The binder covers a largely helical surface of MgrA, a bacterial HTH-type transcriptional regulator, where leucines, isoleucines and phenylalanines lie among polar and charged side chains. It is a 65-residue minibinder with two helices joined by a loop.

Target sequence: MVDNRKLINQILVELFNHILLLEERNLKTHELKNLSITEVHIIEAVKKVDSPSMGEVASKLMVTVGTLSTSVNRLVQKGYIKNQRSEKDRRVVYLSLTEKGEEAYNIHEAFHDKMISKILSRTSVNDDELLLSSLRKLLDFFESLKI

Starting binder: SRRRRRRRRLLDAVIEATKEMYPALKRENPPGSLRFMTLMYQLPYVATILLILVAAAAKEAEEQE

Here is the predicted structure of the unmutated complex.
Amino acid sequence: MVDNRKLINQILVELFNHILLLEERNLKTHELKNLSITEVHIIEAVKKVDSPSMGEVASKLMVTVGTLSTSVNRLVQKGYIKNQRSEKDRRVVYLSLTEKGEEAYNIHEAFHDKMISKILSRTSVNDDELLLSSLRKLLDFFESLKI
Amino acid sequence: SRRRRRRRRLLDAVIEATKEMYPALKRENPPGSLRFMTLMYQLPYVATILLILVAAAAKEAEEQE
Repeated sequence: MVDNRKLINQILVELFNHILLLEERNLKTHELKNLSITEVHIIEAVKKVDSPSMGEVASKLMVTVGTLSTSVNRLVQKGYIKNQRSEKDRRVVYLSLTEKGEEAYNIHEAFHDKMISKILSRTSVNDDELLLSSLRKLLDFFESLKI
Repeated sequence: SRRRRRRRRLLDAVIEATKEMYPALKRENPPGSLRFMTLMYQLPYVATILLILVAAAAKEAEEQE
């Protein structure tokens, strides 16, 4: 087995595309108002970032504040996000989820949890130490990519 | 064991392919764009699913021996 790197890369790309399609289908089946996958990831970041200012969320998502602001304005108009200027520092805008935004977050998180659980349930690797060790390495890699 | 070392190498290959994919995605999708954001958010889920599937396939192959 000389080099499987090309095959593995092909499988990653195919999984990437397939998962994106399933996520889009999940949103449409739950009647979310024209919410794109990109917009769902912004909602996710707002939920997960501590003290989610526009700047902190943009940093987490690795996008410019200008790019994020444009998308957030659309999400505000669609009823998913609220923004509010800080009373202490008018330059700071904080973001929060509306009830609709929380619902969209929960729907998307439930889809991911269900997908992982379904895959695990079809295999006998749930307590596999090699798998868990490998997942830890993967987590460490993605955590090292911050900014 | 020999089987456990084979499984480890296979899982490590998936991890290395994932790591190599990051700079390739960055070259094709400059940081600061919504497309780069989408790809970076999806890559951990894709890699996790592939690790699980490869681990399962390798374990099934071992059980058939």

All structures and shifts in binding described here come from computer prediction, not from experiments. Each design alters the best binder so far, called the parent. The residues replaced are always the binder's, and the partners they touch are the target's.

What happens with methionine in place of Tyr22, valine in place of Gly32 and arginine in place of Phe36? Tyr22 touches target Leu145, while Gly32 shares a backbone hydrogen bond with target Met62, which Phe36 also meets.

Result: Predicted binding is reduced. Met22 moves to target Phe142, Val32 only grazes the surface, and Arg36 finds no lasting partner. Loosening both holds on Met62 may be the cost.

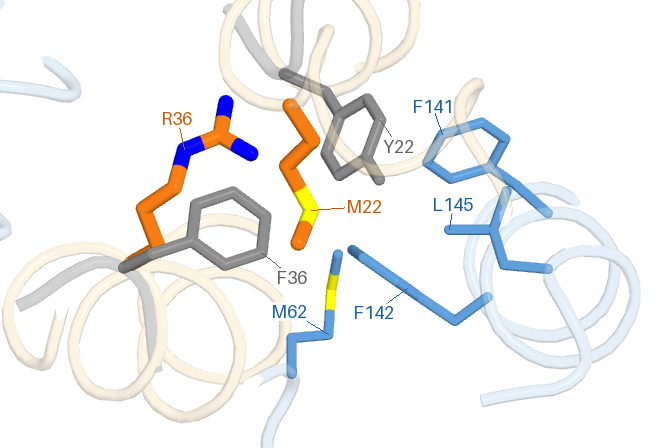
Methionine in place of Tyr22 and arginine in place of Phe36 near target Met62 and Leu145, with old side chains gray, new ones orange and target residues blue. Only one of the repeated predictions is pictured each time, with dashes for its possible hydrogen bonds; the text follows the consensus of the predictions, so the two can differ.

How does the binder fare with phenylalanine in place of Lys19, lysine in place of Gly32 and arginine in place of Lys59? Lys19 rests on target Phe141, while Gly32 and Lys59 hydrogen-bond to the target backbone at Met62 and Ser124, respectively.

Result: The design underperforms badly in silico. It cannot be placed reliably on the target, so contacts offer no explanation.

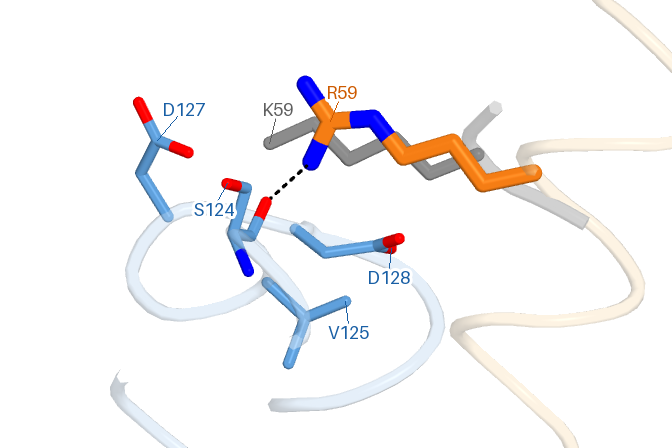
Arginine in place of Lys59, near target Ser124 and Val125.

What about methionine in place of Ala17, aspartate in place of Leu34 and tyrosine in place of Leu51? On the target, Ala17 meets Ile8, Leu34 meets Thr38 and Thr67, and Leu51 meets Ser134, Leu135 and Leu138.

Result: These changes are expected to hurt greatly, and no dependable complex emerges. Added bulk or a poorly accommodated charge could be responsible.

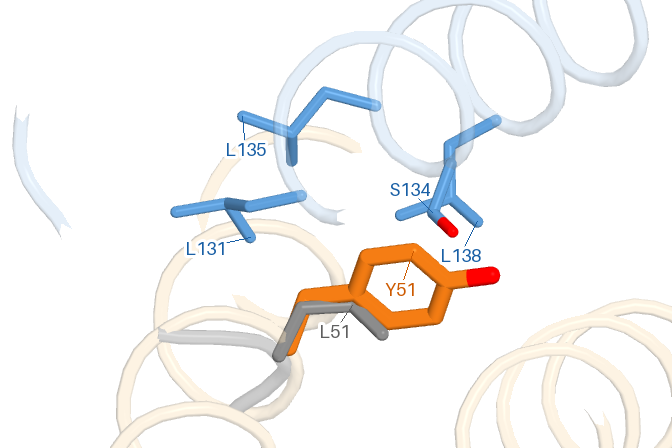
Tyrosine in place of Leu51, near target Ser134, Leu135 and Leu138.

What follows from glutamine in place of Arg8, leucine in place of Ala13 and lysine in place of Tyr41? Arg8 sits near the like charge of target Lys137, Ala13 skims Ile8, and Tyr41 lies against target His41, Glu44 and Leu61.

Result: Predicted binding is improved, and this design becomes the parent. Gln8 removes the charge conflict, Leu13 reaches target Ile8, and Lys41 forms a salt bridge with Glu44. Each is a plausible benefit, but none is isolated.

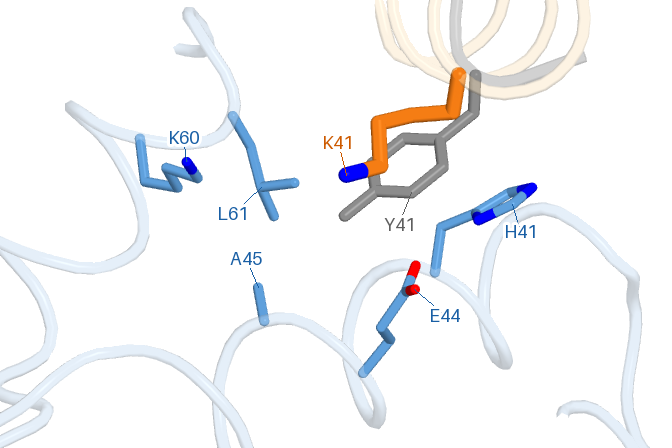
Lysine in place of Tyr41, near target His41, Glu44 and Leu61.

What comes of valine in place of Arg4, valine in place of Leu11 and alanine in place of Ile52? Arg4 and Leu11 both touch target Leu130, and Ile52 nestles among Ile119, Leu120 and Leu131.

Result: The design underperforms in silico. The shorter side chains make faint contact at most, and binder Leu51, Ala55 and Ala56 also lose contacts. This hydrophobic patch probably needs more bulk to cover it.

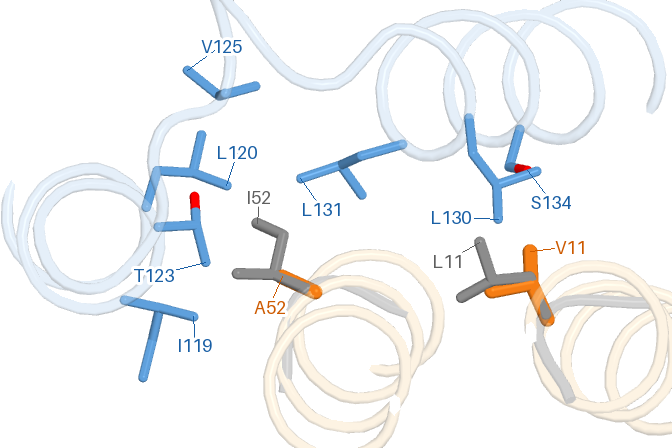
Alanine in place of Ile52 and valine in place of Leu11, near target Ile119, Leu130 and Leu131.

How do leucine in place of Gln42, methionine in place of Leu43 and leucine in place of Ile52 compare with the parent? Gln42 hydrogen-bonds to target Glu23 and His41, Leu43 touches Phe16 and Phe142, and Ile52 occupies the patch around Leu120.

Result: Predicted binding is reduced. Leu42 keeps nonpolar contacts but loses the hydrogen bonds, Met43 leaves target Phe16, and Leu52 retains its partners. The lost polar pairing may matter, as may contacts lost by binder Ala56 and Lys59.

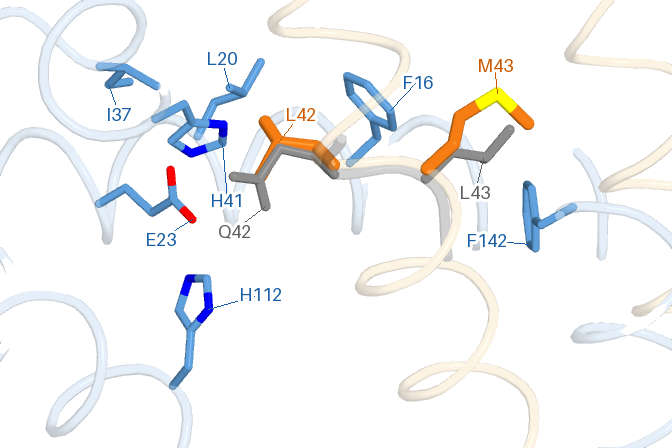
Leucine in place of Gln42 and methionine in place of Leu43, near target Phe16, Glu23 and His41.

What is the effect of tyrosine in place of Met40 and leucine in place of Thr48? Met40 has no consistent partner, and Thr48 touches target Leu135.

Result: The pair is expected to hurt. Tyr40 reaches target Met62 and Leu48 switches to Ile116, but contacts with Thr123, Leu130 and Leu131 are lost elsewhere. The larger side chains may disturb how the helices sit.

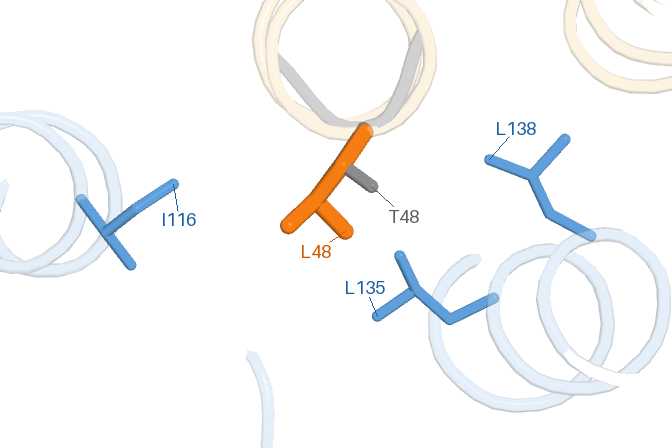
Leucine in place of Thr48, near target Ile116 and Leu135.

What about glutamine in place of Lys19 and aspartate in place of Ser33? Lys19 leans on target Phe141, while Ser33, in the loop, just brushes Val63.

Result: Predicted binding is essentially unchanged, and the parent stays. Both contacts persist, suggesting that position 19 needs no positive charge to lie against the ring.

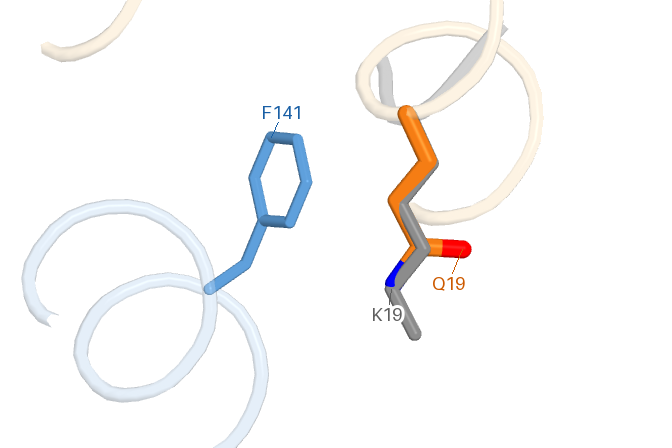
Glutamine in place of Lys19, beside target Phe141.

What happens with arginine in place of Lys41 and alanine in place of Leu51? Lys41 pairs with target Glu44, and Leu51 touches Leu131, Ser134 and Leu135.

Result: The design roughly matches the parent in silico and is not carried forward. Arg41 keeps the salt bridge and reaches target Leu61, but approaches the positive Lys60. Ala51 makes little contact, so either leucine is dispensable there or gains elsewhere compensate.

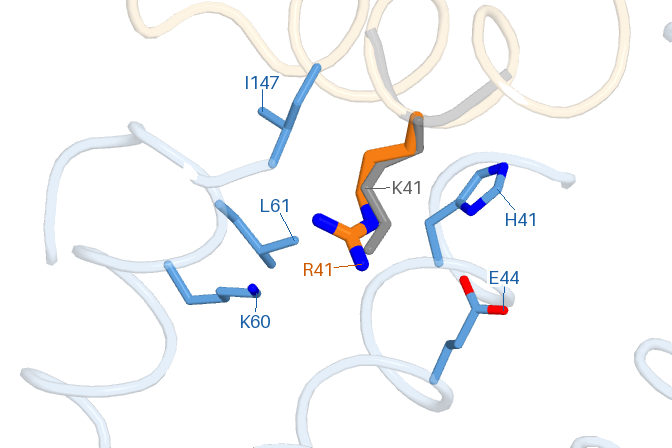
Arginine in place of Lys41, near target Glu44, Lys60 and Leu61.

How does the binder respond to isoleucine in place of Leu13, phenylalanine in place of Lys19 and tyrosine in place of Met37? Leu13 touches target Ile8, Lys19 touches Phe141, and Met37 fits among target Thr38, Leu61 and Val63.

Result: Predicted binding is reduced, and the binder shifts position. Ile13 and Phe19 lack stable contacts, Tyr37 meets target His41, Leu61 and Met62, and binder Arg7 trades Asp128 for Asp140. The ring at 37 may fit less easily than flexible methionine.

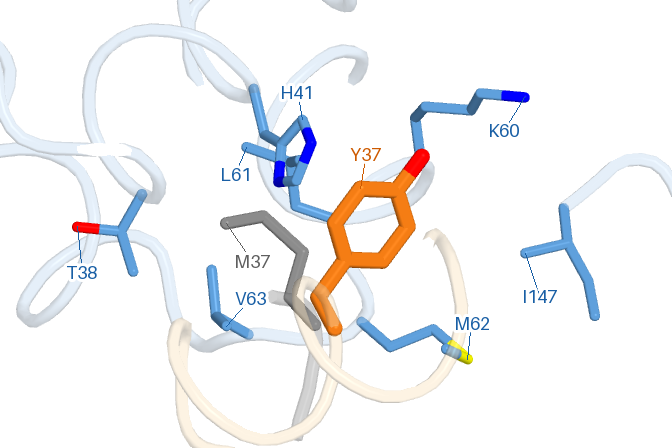
Tyrosine in place of Met37, near target His41, Leu61 and Met62.

What comes of arginine in place of Gln8, tyrosine in place of Lys41 and phenylalanine in place of Tyr45? Gln8 lightly brushes the target around Lys137, Lys41 pairs with Glu44, and Tyr45 lies among Ile19, His112, Met115 and Ile116.

Result: This design underperforms in silico. Arg8 touches target Leu130, Tyr41 gives up the salt bridge, and Phe45 keeps the same neighbors. The two returns to starting residues seem the likelier cause.

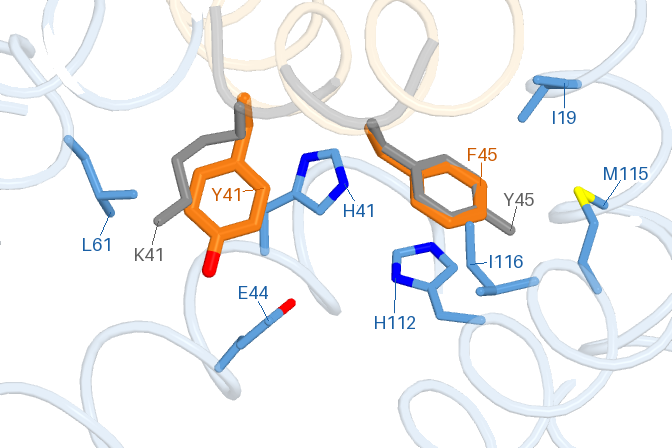
Phenylalanine in place of Tyr45 and tyrosine in place of Lys41, near target His112 and Glu44.

What follows from isoleucine in place of Arg7 and valine in place of Leu39? Arg7 forms a salt bridge with target Asp128 and touches Leu130, while Leu39 rests against Phe16.

Result: Predicted binding is sharply reduced, with no trustworthy placement to inspect. Both new residues branch near the backbone and generally suit helices less well, which might contribute.

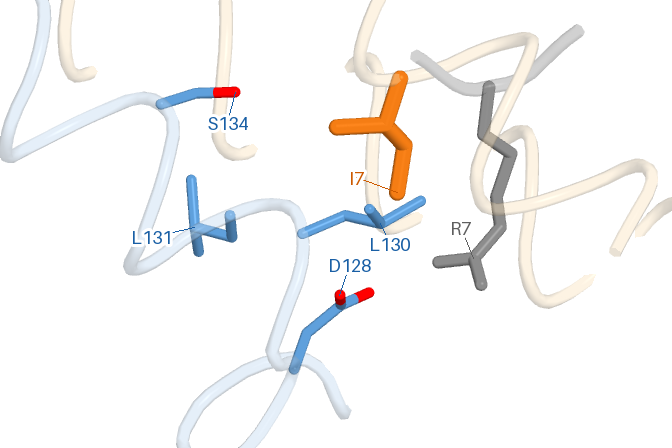
Isoleucine in place of Arg7, overlaid on the parent's pose near target Asp128 and Leu130.

What about tyrosine in place of Val14 and isoleucine in place of Met37? Val14 meets target Ile8, and Met37 meets target Thr38, Leu61 and Val63.

Result: The changes are expected to hurt. Tyr14 adds target Leu12, but Ile37 no longer reaches Thr38, and binder Leu43, Ala56 and Lys59 lose contacts. Gains along the first helix may come at the expense of the second.

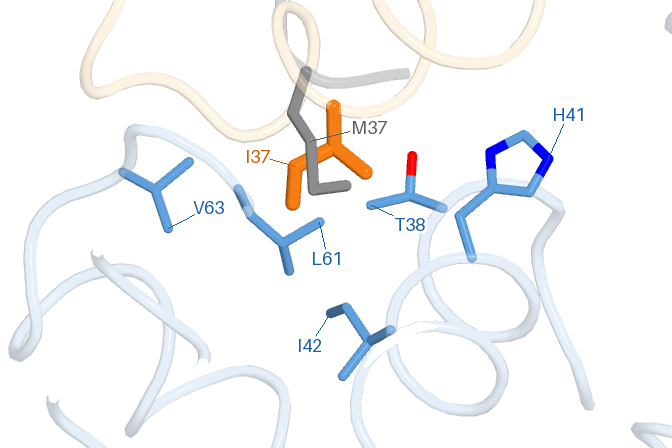
Isoleucine in place of Met37, near target Thr38, Leu61 and Val63.

How does a design fare with glutamine in place of Lys41, phenylalanine in place of Tyr45 and alanine in place of Leu50? Lys41 pairs with target Glu44, Tyr45 sits by His112, and Leu50 touches Ile11, Leu12 and Leu15.

Result: Predicted binding is about unchanged, so the parent remains. Gln41 touches target His41 and Leu61 without a salt bridge, Phe45 holds its site, and Ala50 retains only Leu12. New contacts, including binder Leu53 with target Leu15, may offset the losses.

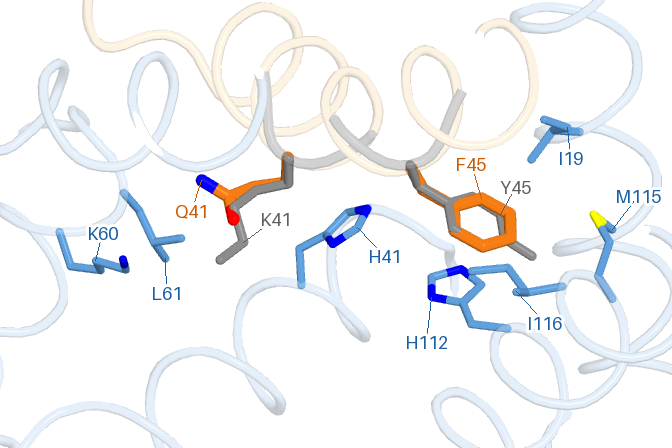
Phenylalanine in place of Tyr45 and glutamine in place of Lys41, near target His112 and His41.

What happens with proline in place of Arg7 and leucine in place of Ala47? Arg7 engages target Asp128 and Leu130, and Ala47 sits against Leu138.

Result: The design underperforms by a wide margin in silico, and its position on the target is uncertain. Proline may disrupt the first helix, or leucine may crowd a close-fitting spot.

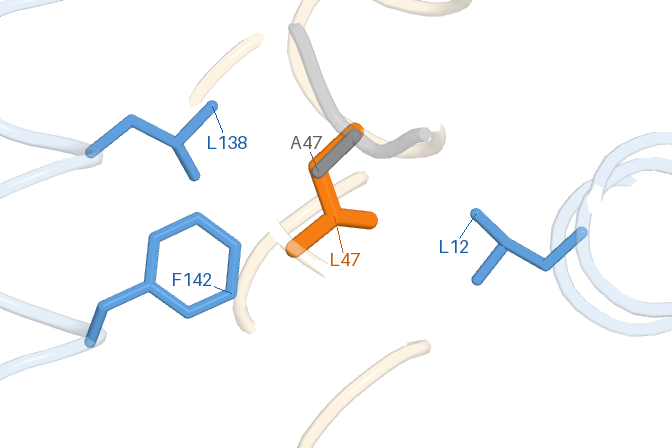
Leucine in place of Ala47, near target Leu12, Leu138 and Phe142.

What is the effect of isoleucine in place of Met40 and phenylalanine in place of Tyr45? Met40 lacks a regular partner, while Tyr45 touches target Ile19, His112, Met115 and Ile116.

Result: The design outperforms the parent in silico and replaces it. Ile40 only skims target Met62, Phe45 keeps the same partners, and binder Lys41 loses its salt bridge, so contacts do not explain the gain. Shedding a hydroxyl may suit this mostly nonpolar site, although earlier designs with Phe45 show no improvement.

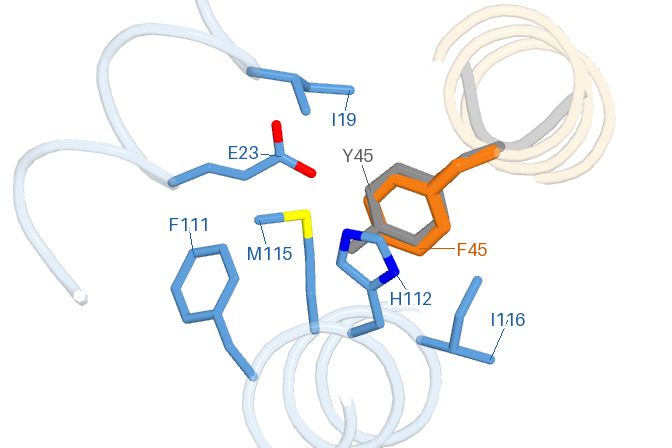
Phenylalanine in place of Tyr45, near target Ile19, His112, Met115 and Ile116.

What comes of methionine in place of Tyr22, tryptophan in place of Val46 and serine in place of Leu51? Tyr22 touches target Leu145, Val46 fits against Leu15, Phe16 and Ile19, and Leu51 lies along the helix bearing Leu135.

Result: Predicted binding is greatly reduced, and no convincing arrangement is found. Tryptophan may be too large for the valine's site, though the other changes could share the blame.

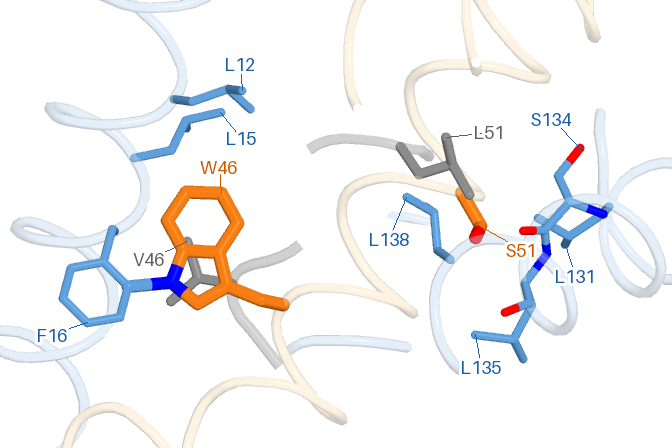
Serine in place of Leu51 and tryptophan in place of Val46, near target Leu135 and Phe16.

What about methionine in place of Gln42, lysine in place of Phe45 and tryptophan in place of Ile52? Gln42 hydrogen-bonds to target Glu23 and His41, Phe45 fills the site by His112, and Ile52 touches Ile119, Leu120 and Leu131.

Result: Together they are expected to hurt. Met42 loses the hydrogen bonds, Lys45 bonds to target His112 but gives up its nonpolar neighbors, and Trp52 loses Ile119. Polarity seems mismatched at both 42 and 45.

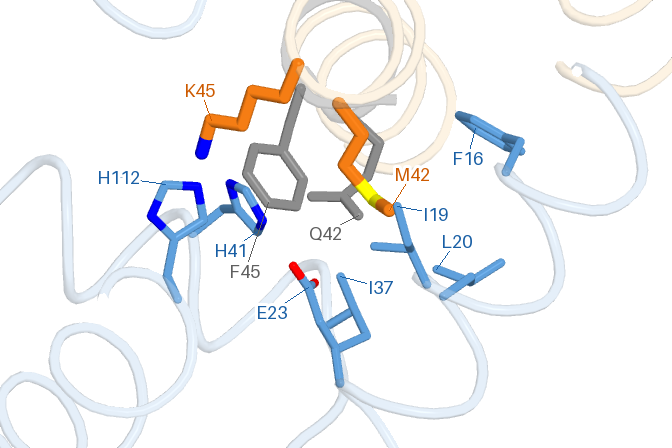
Methionine in place of Gln42 and lysine in place of Phe45, near target Glu23, His41 and His112.

How does the binder fare with arginine in place of Glu20 and threonine in place of Gln42? Glu20 forms a salt bridge with target Arg5, while Gln42 bonds to Glu23 and His41 and touches Phe16, Leu20 and Ile37.

Result: Predicted binding is improved, and both changes are kept. Arg20 hydrogen-bonds to target Asn9 despite the nearby positive Arg5. Thr42 retains Phe16, Leu20 and the bond to His41. Its methyl and hydroxyl may suit this mixed site, but neither change is tested alone.

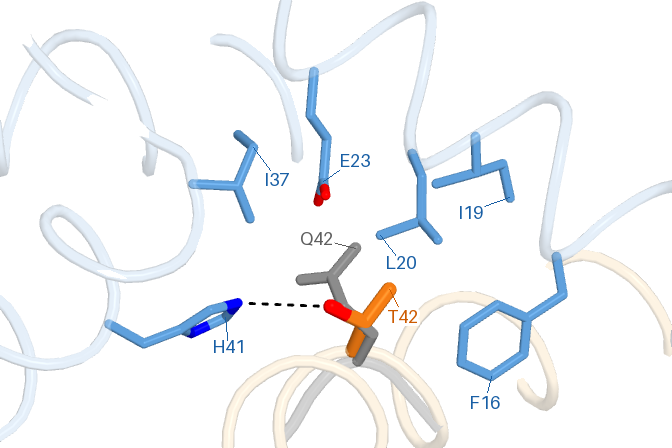
Threonine in place of Gln42, near target Phe16, Leu20 and His41.

This last design is the best overall and far outperforms the starting binder in silico. It carries Gln8, Leu13, Arg20, Ile40, Lys41, Thr42 and Phe45.

Final binder: SRRRRRRQRLLDLVIEATKRMYPALKRENPPGSLRFMTLIKTLPFVATILLILVAAAAKEAEEQE

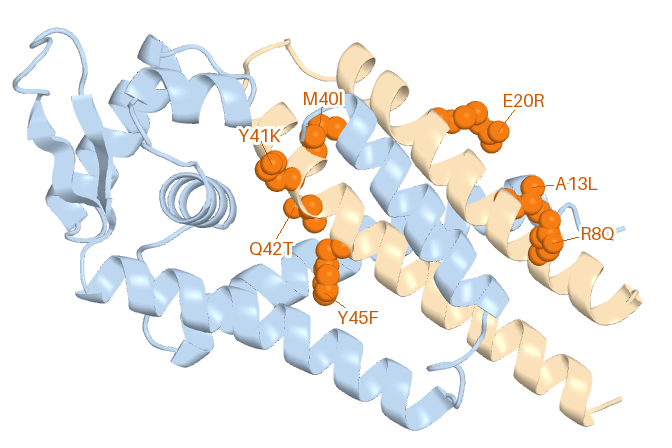
The final complex, with the target pale blue, the binder pale orange and side chains that differ from the start as orange spheres.

What does this target want from a binder? Because the changes come in groups, preferences at single positions are inferences. The predictions favor a hydrophobic face on the second helix, with Phe45, Val46, Ala47, Ile49 and Ile52 covering the target's nonpolar helices. Fit appears important: an aromatic ring at 45, small residues at 46 and 47, isoleucine at 52 and flexible methionine at 37. Alanine can be tolerated at 50 or 51. Near target His41, they favor a flexible polar side chain at binder position 41, with a salt bridge optional, and a hydrogen-bonding one at 42.

On the first helix, the predictions favor keeping Arg7, Leu11 and Tyr22, with neutral glutamine at 8 and leucine at 13. They argue against proline within a helix, phenylalanine at 19, replacing the loop's Gly32, purely nonpolar residues at 42, a charge at 45 and extra bulk where the second helix already fits closely.